# Designing a minibinder against a DUF4440 protein

The target is a DUF4440 domain-containing protein from Rhodothermales, and the sequence used here may be a single domain of it. The site spans a helix, several strands and their adjoining loops, with aromatic and aliphatic side chains set among charged ones.

Target sequence: MLCAGTAGSAPSLAASPEHGEVKERVAPRDTAEAAVRGAIEALFDGMRAGDASAVREAFHDDARLFTATADSLRSGNIESFAEAVGSPRDQVWDERTYEVTVDIDGPMASAWVPYAFYLGDELSHCGVNAVQLVKGNGQWKILQLVDTRRTECDLPDSVTSPDGE

Starting binder, 91 residues: MSLFALFREQMREIMERRGISPEEIKAHQGRIDLIAFMAISDAQLDDPEEVREVLRELAKLPPPDLRSPDRAREFARRARRIAQEQRRRRQ

Predicted complex (target, then binder):
């Protein structure tokens, strides 16, 4: 009997994912999901950076923005949103997300994006972004974003704890 | 000047006239900007004269408590109501 399974040195994993979200290999669906998540995060990174161009680029040209309340649907304006993001301020507009789920069917994706919006380190409000995206020319763009807003928030520690030192 | 920039500047002027220090305004600029964005968005403001009219009416009300998210949202709702009323009067 030949022992072919000599114990090889296990590679040391420098990254330590503390949750079960480990991607040991990239499959086409996992790569597509990462791209969709990246497109959503590019919007929020643009907000944190005060980068109006990044906000405009995150949205498809035909995109729509809404806020849903119990009594009404409020239409948003993406250019006004981008202008607001791009205005100078010390209090960062920080939309923190958690428990994001993504569904993909070919050139279309849908995401459920729970969030907490911070003005710097001060919690302002929370809710969910319901996001639809389309892929064109190799890039995912947000086609529609509908949010809800509330002030009574039940948030995980991953969102409420500052990452800074 | 964009509609957001106009709203932002006129809100600053109103707050300064009411004795809010420039330092306090700067410390809360993120909330002030959120109020301005919500007011423009919720009221669907699309020209500078609408912005000036809304802000003239808002200036008659107590200023928002910059430390209170509930008061900031109430201020944005009032801006929406003012804009809707002004449009009805123009019809």
């Amino acid at each position: 009997m030949l022992c072919a399974g000599t114990a090889g040195s296990a590679p040391s994993l420098a990254a330590s994912p503390e949750h079960g979200e480990v991607k040991e290999r990239v499959a086409p669906r996992d790569t597509a999901e990462a791209a969709v998540r990246g497109a959503i995060e590019a919007l929020f990174d643009g907000m944190r950076a005060g980068d109006a161009s990044a906000v405009r680029e995150a949205f498809h040209d035909d995109a729509r923005l809404f806020t849903a309340t119990a009594d009404s649907l409020r239409s948003g304006n993406i250019e006004s949103f981008a202008e607001a993001v791009g205005s100078p301020r010390d209090q960062v507009w920080d939309e923190r997300t958690y428990e994001v789920t993504v569904d993909i069917d070919g050139p279309m994706a849908s995401a459920w994006v729970p969030y907490a919006f911070y003005l710097g380190d001060e919690l302002s409000h929370c809710g969910v972004n319901a996001v639809q995206l389309v892929k064109g020319n190799g890039q995912w763009k947000i086609l529609q974003l509908v949010d809800t807003r509330r002030t009574e928030c039940d948030l995980p520690d991953s969102v409420t704890s500052p990452d800074g030192e | 000047m964009s509609l957001f920039a106009l709203f932002r500047e006129q809100m600053r002027e109103i707050m300064e006239r009411r004795g809010i220090s420039p330092e306090e305004i700067k410390a809360h600029q993120g909330r002030i900007d959120l109020i301005a964005f919500m007011a423009i968005s919720d009221a669907q403001l699309d020209d500078p004269e609408e912005v000036r009219e809304v802000l003239r009416e808002l200036a008659k009300l107590p200023p928002p408590d910059l430390r209170s998210p509930d008061r900031a949202r109430e201020f944005a709702r009032r801006a929406r109501r003012i804009a809707q009323e002004q449009r009805r009067r123009r019809q």

All structures and outcomes here are computed, so stronger or weaker binding describes the quality of a predicted interface that no experiment has tested.

Binder helix 2 supplies most of the starting contacts. Its Asp33 forms a salt bridge with target Arg89, Leu34 lies against target Trp93 and Phe117, and Phe37 meets target Phe81 and Ala84. Helix 1 touches the target from Glu83 to Pro88, while helix 4 reaches target Arg74 and Thr151. Each variant is built from the best design so far, called the template, and compared with it. Swaps carry forward only when the variant becomes the new template.

## Around target Thr151 and Ser75

R73L makes predicted binding far weaker. Binder Arg73, on helix 4, rests against target Thr151 in the starting design, whereas the variant cannot be placed on the target with confidence. The swap shortens the side chain and removes a charge, but there are no reliable new contacts to explain the result.

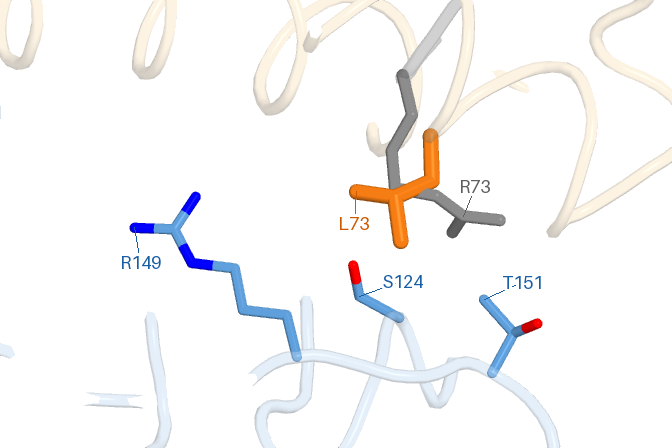
R73L near target Ser124, Arg149 and Thr151, with the old side chain in gray, the new one in orange and target residues in blue. Throughout, dashed lines are the polar contacts of just the one model drawn; the text follows the consensus of the predictions, so the two can differ.

With Q44E, predicted binding is essentially unchanged. Binder Gln44, in the loop after helix 2, hydrogen-bonds to the backbone of target Ser75, and glutamate does the same. A backbone hydrogen bond between binder Arg31 and target Gln91 drops out. The starting design remains the template.

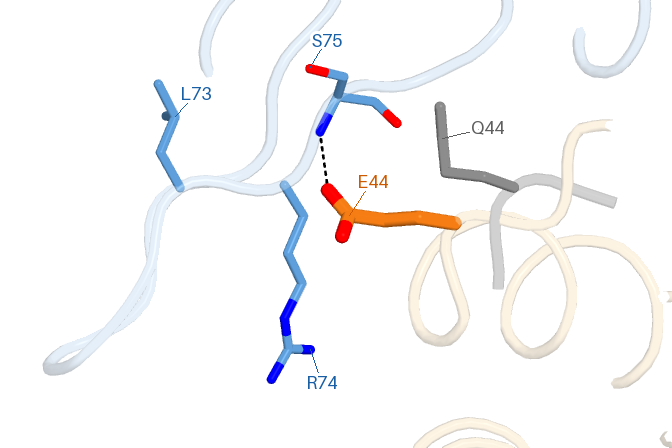
Q44E beside target Leu73, Arg74 and Ser75.

S41Q/Q44E gives stronger predicted binding and becomes the template. Binder Ser41, on helix 2, only grazes target Ser75 and Gly76. The longer glutamine hydrogen-bonds to target Thr67 and Arg149 and lies along Arg74, while binder Glu44 makes no lasting contact. Since Q44E alone changes little, the gain probably comes from Gln41, whose amide can both donate and accept hydrogen bonds at a distance serine cannot reach.

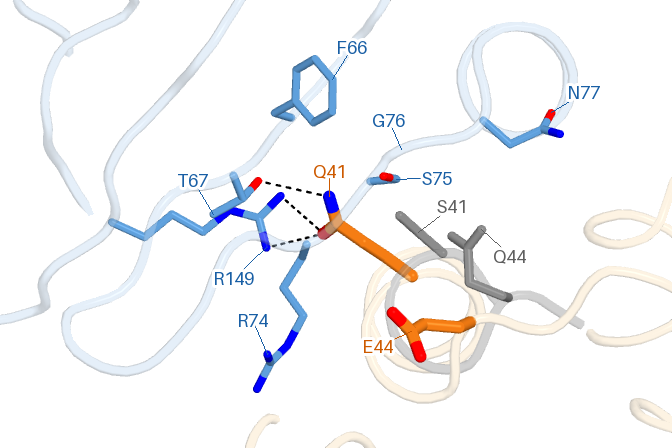
S41Q/Q44E with target Thr67, Arg74, Ser75, Gly76 and Arg149.

## The target surface from Glu83 to Trp93

Predicted binding is far weaker for G30S/L34I. In the template, the backbone of binder Gly30 hydrogen-bonds to target Gln91 and Trp93, and binder Leu34 sits against target Phe117 and His125. The variant has no dependable pose. A new hydroxyl or a β-branched side chain might fit poorly on this closely packed face of helix 2, but the two effects cannot be separated.

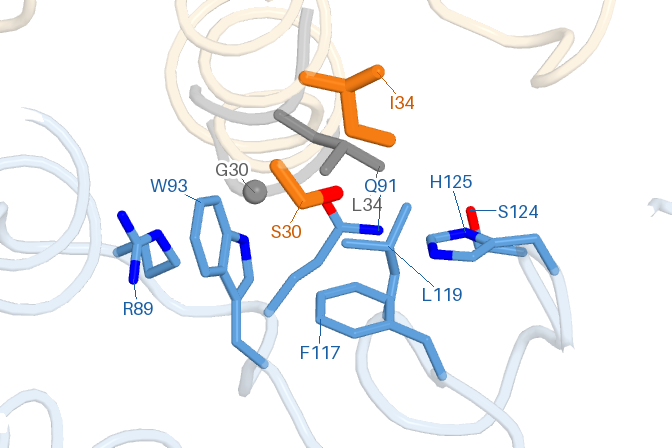
G30S/L34I laid onto the template's pose, among target Gln91, Trp93, Phe117, Leu119 and His125.

On helix 1, F4L/R8E weakens predicted binding. Binder Phe4 covers target Ser80, Glu83, Ala84 and Ser87, of which leucine keeps only Glu83 and Ala84. Binder Arg8 touches target Ser87 and hydrogen-bonds to the Pro88 backbone, and glutamate does neither. Binder Ser2 trades packing for a hydrogen bond with target Glu83, which apparently does not compensate. Either swap could be responsible.

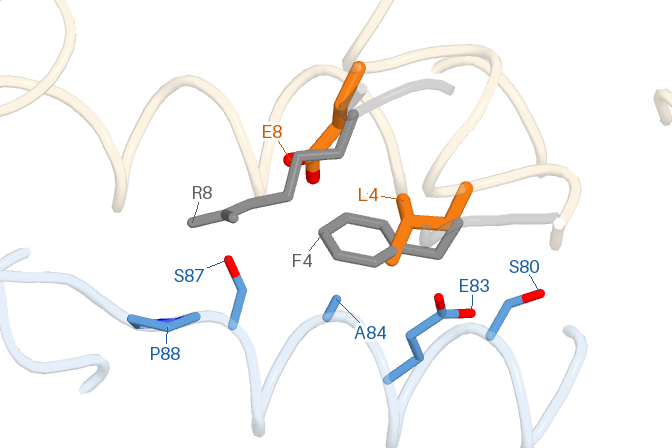
F4L/R8E facing target Ser80, Glu83, Ala84, Ser87 and Pro88.

S2T/K26R leaves predicted binding about the same and is not kept. Near the binder's N-terminus, Thr2 retains serine's contact with target Glu83 and adds a hydrogen bond. On helix 2, Arg26 loses the salt bridge that Lys26 makes with target Asp90. The changes may cancel, or neither may matter much.

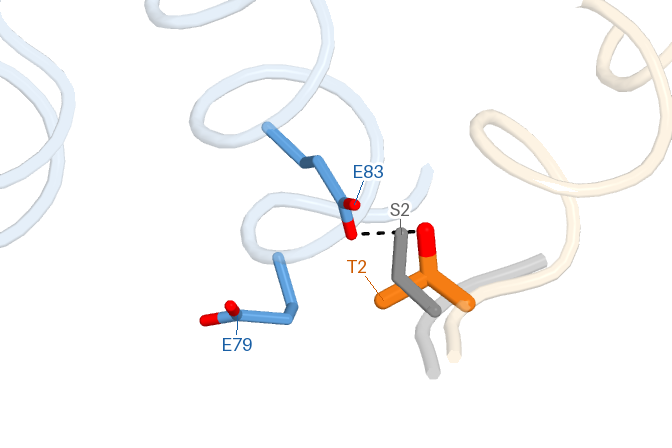
The S2T swap near target Glu79 and Glu83.

## Target Arg74, Arg149 and the loop around Arg89

The K26S/R80Y variant is predicted to bind more weakly. Serine at binder position 26 is short and neutral, so the salt bridge to target Asp90 disappears. On helix 4, Arg80 lies against target Arg74 despite their like charges. Tyrosine preserves that contact without the charge, but binder Gln41 stops touching Arg74. Any relief from repulsion seems too small to offset the losses.

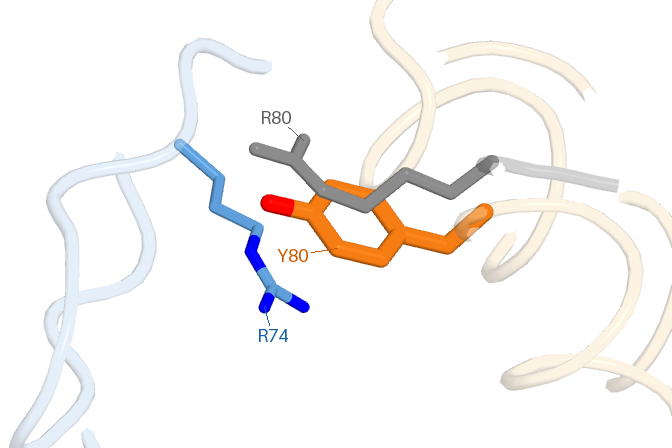
The R80Y swap next to target Arg74.

F4I/Q29E leads to weaker predicted binding. Binder Ile4 reaches only target Ala84, a small part of the patch under phenylalanine. On helix 2, Gln29 rests on target Arg89, whereas glutamate hardly engages it despite the opposite charge. Binder Arg8 and Gln41 also lose packing, although Arg73 gains some with target Thr151. Together with F4L/R8E, this suggests that a broad aromatic ring suits position 4, though neither variant isolates it.

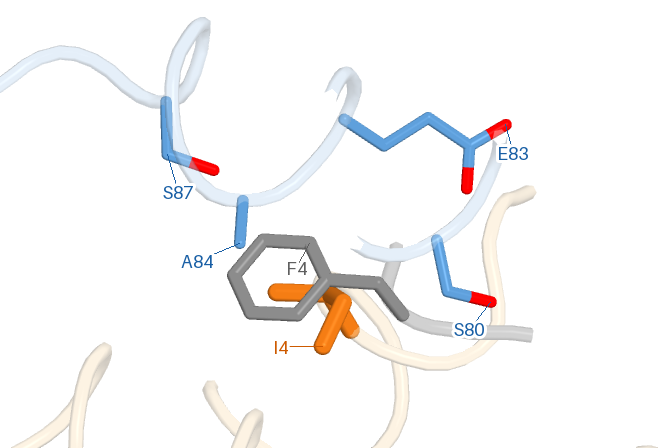
The F4I swap with target Ser80, Glu83, Ala84 and Ser87.

With R8G/R80M, predicted binding becomes far weaker. Glycine gives up binder Arg8's contacts with target Ser87 and Pro88 and may also loosen helix 1. Binder Met80 only skims target Arg74, and binder Ser2 no longer leans on target Glu83. Contacts thus thin out in separate parts of the site, and the share due to each swap is unknown.

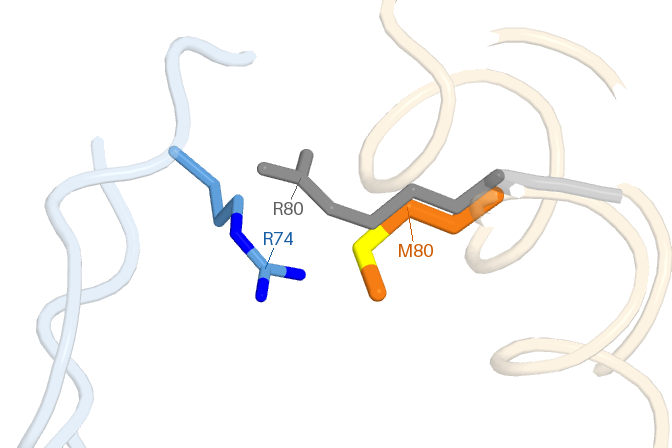
The R80M swap and target Arg74.

M38L, on helix 2, weakens predicted binding. Binder Met38 lies against target Arg149, while leucine makes only glancing contact with that residue and target Leu2. Nearby, binder Leu34 loses its packing with target Phe117, as does binder Gln41 with target Arg74. Both side chains are hydrophobic, so methionine's longer, flexible shape is probably what fits here.

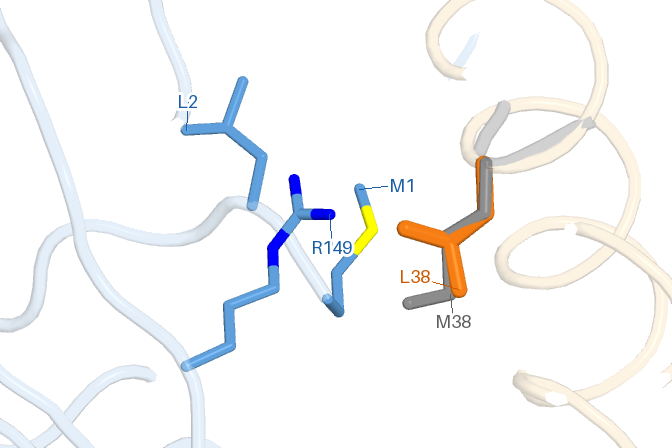
M38L near target Met1, Leu2 and Arg149.

For R31V/I40Y, predicted binding is much weaker. Binder Arg31 makes a salt bridge with target Glu122, contacts Leu119 and has a backbone hydrogen bond to Gln91. Binder Ile40, further along helix 2, scarcely reaches target Ser80. The variant's placement is too uncertain to interpret. Valine's short reach and low helix propensity are possible causes, as is tyrosine's bulk.

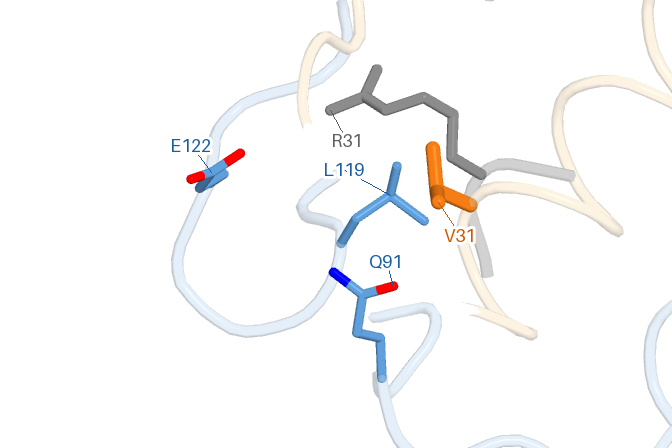
The R31V swap with target Gln91, Leu119 and Glu122.

Q29R/R80A yields weaker predicted binding. Binder Arg29 keeps the contact with target Arg89 and hydrogen-bonds to the Pro88 backbone, while binder Arg8 shifts its own hydrogen bond from Pro88 to Ser87. Binder Ala80 falls short of target Arg74. Elsewhere, binder Asp42 gains a salt bridge with target Arg149, so the contact changes are mixed. Every variant replacing Arg80 fares worse, which hints that its packing is useful, but each also carries another swap.

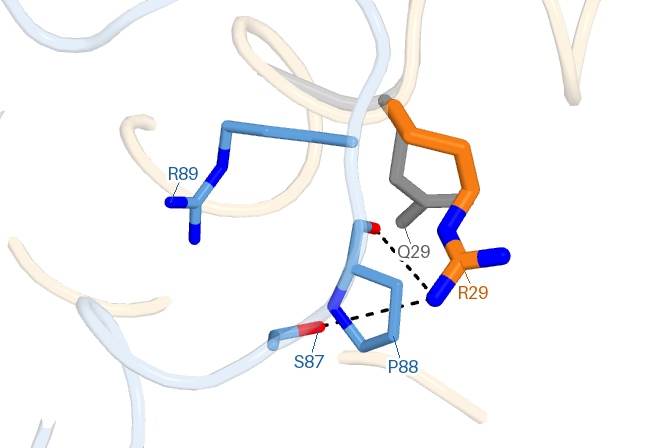
The Q29R swap beside target Ser87, Pro88 and Arg89.

## The patch around target Leu65 and Gly76

F37W/R73L strengthens predicted binding, and both swaps enter the template. Binder Phe37 contacts target Ser80, Phe81 and Ala84. The larger tryptophan keeps Ser80 and Phe81, leaves Ala84 and extends to Leu65 and Gly76. Binder Leu73 settles against target Thr151, which Arg73 only brushes in the preceding template, and binder Ser2 now hydrogen-bonds to target Glu83.

R73L alone is strongly unfavorable in the starting design, so the wider reach of Trp37 is a plausible source of the gain. However, the background now includes S41Q/Q44E, and F37W is never tested alone. A swap's outcome in one setting need not carry over to another.

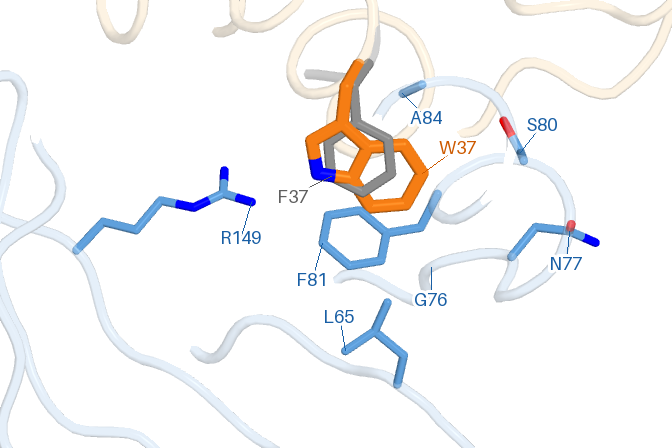
The F37W swap among target Leu65, Gly76, Ser80, Phe81 and Ala84.

Predicted binding is far weaker after Q41W. Tryptophan at binder position 41 still hydrogen-bonds to target Thr67 and touches Gly76, but it lacks glutamine's hydrogen bond to Arg149 and its packing with Arg74. It also reaches target Leu65, while binder Trp37 loses both Leu65 and Gly76 and picks up Ala84. The two large rings, one helical turn apart, appear to compete for the same patch.

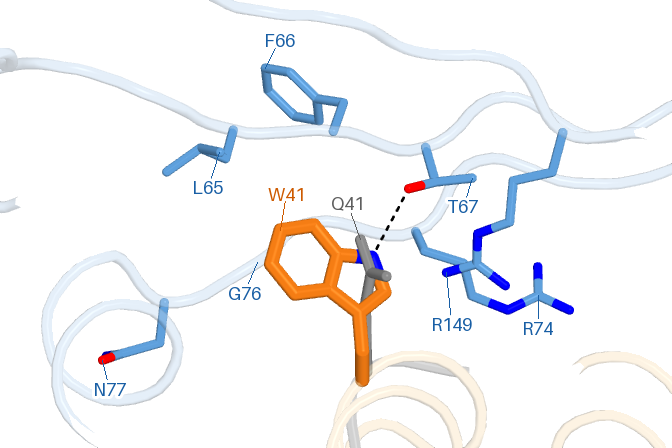
Q41W with target Leu65, Thr67, Arg74, Gly76 and Arg149.

## Target Leu119 and the rim of the site

G30A/R31Q produces stronger predicted binding and becomes the template. Binder Ala30 keeps the backbone hydrogen bond to target Trp93, loses the one to Gln91 and adds packing against Gln91 and Leu119. Binder Gln31 stays on target Leu119 without arginine's bonds to Glu122 and Gln91. In a binder loop, Pro69 now meets target Glu122 and Leu123 and forms a backbone hydrogen bond with Ser124. Alanine may fill a small gap and steady the helix, while glutamine may leave room for the loop, but the credit belongs to the pair.

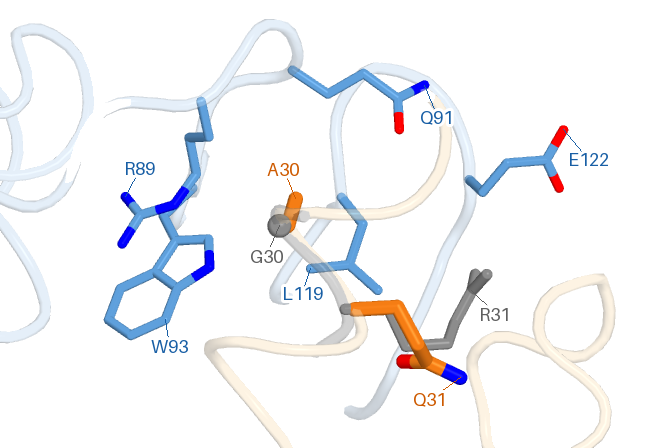
G30A/R31Q facing target Arg89, Gln91, Trp93, Leu119 and Glu122.

Q84E makes no appreciable difference to predicted binding, so the template stays. Binder Gln84, on helix 4, has no persistent partner on the target, whereas glutamate forms a salt bridge with target Arg74. Binder Asp42 also pairs with Arg74, and binder Arg80 hydrogen-bonds to target Ser72. These polar contacts may only just repay the cost of shedding water.

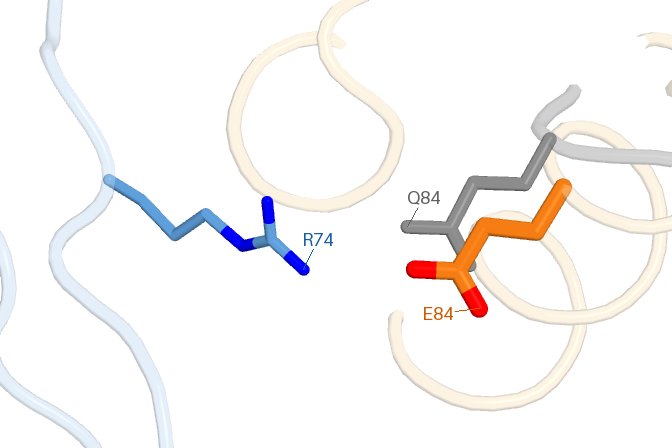
Q84E next to target Arg74.

With A27K, predicted binding is stronger, and the swap is kept. Alanine and lysine at this helix 2 position both make only marginal contact with target Gln91, and binder Leu34 loses its packing with target Leu119. The contacts do not explain the gain.

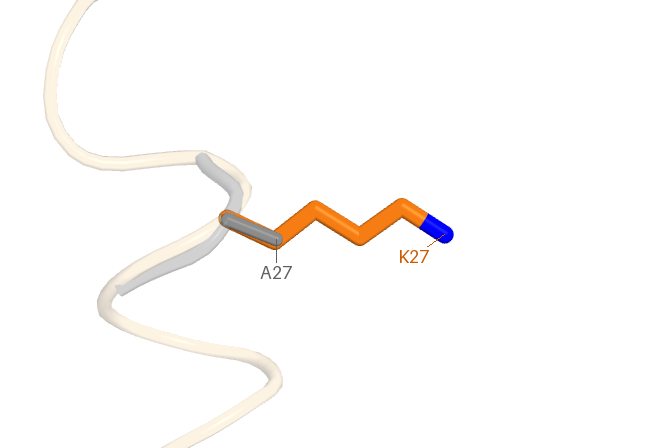
A27K, with no target residue close enough to be drawn.

## The interface as a whole

The best design carries A27K/G30A/R31Q/F37W/S41Q/Q44E/R73L. Its predicted binding is far stronger than that of the starting design, and its interface is modelled with confidence.

Final sequence: MSLFALFREQMREIMERRGISPEEIKKHQAQIDLIAWMAIQDAELDDPEEVREVLRELAKLPPPDLRSPDRALEFARRARRIAQEQRRRRQ

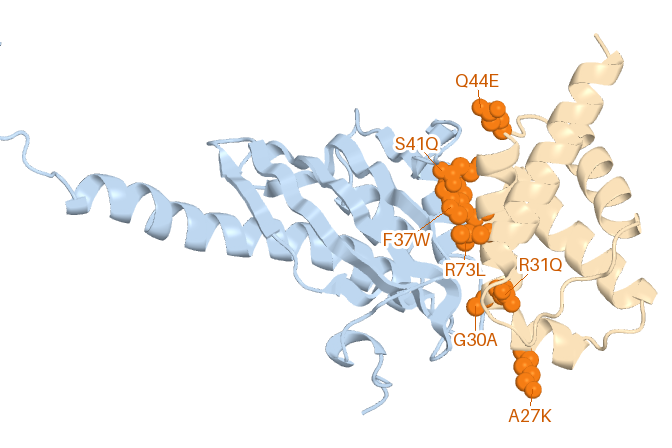
The final complex, with the target in pale blue, the binder in pale orange and side chains that differ from the start as orange spheres.

The predictions favor an interface carried by binder helix 2. A small Ala30 and a neutral Gln31 suit target Leu119 as a pair. Binder Asp33, which is never varied, pairs with target Arg89, and binder Leu34 lies among target Trp93, Phe117 and His125. Further along, the favored binder side chains are a large aromatic at 37 for target Leu65 and Phe81, a flexible methionine at 38 against target His125 and Arg149, and a glutamine at 41 that hydrogen-bonds to target Thr67 and Arg149.

Around this core, the evidence comes mostly from paired swaps. It favors keeping the binder's aromatic Phe4 on the target helix, Arg8 at the backbone of target Pro88 and Arg80 along target Arg74. Binder Leu73 ends up against target His125, Arg149 and Arg150, but is supported only alongside the other retained swaps. Lysine is preferred to alanine at binder position 27 for no evident structural reason.

The predictions argue against tryptophan at binder position 41 beside Trp37, leucine at 38, the G30S/L34I and R31V/I40Y pairs, and trimming the side chains at 4, 8 or 80. Charge pairing alone is a poor guide on this target, where close fit and well-placed hydrogen bonds appear to count for more than additional salt bridges.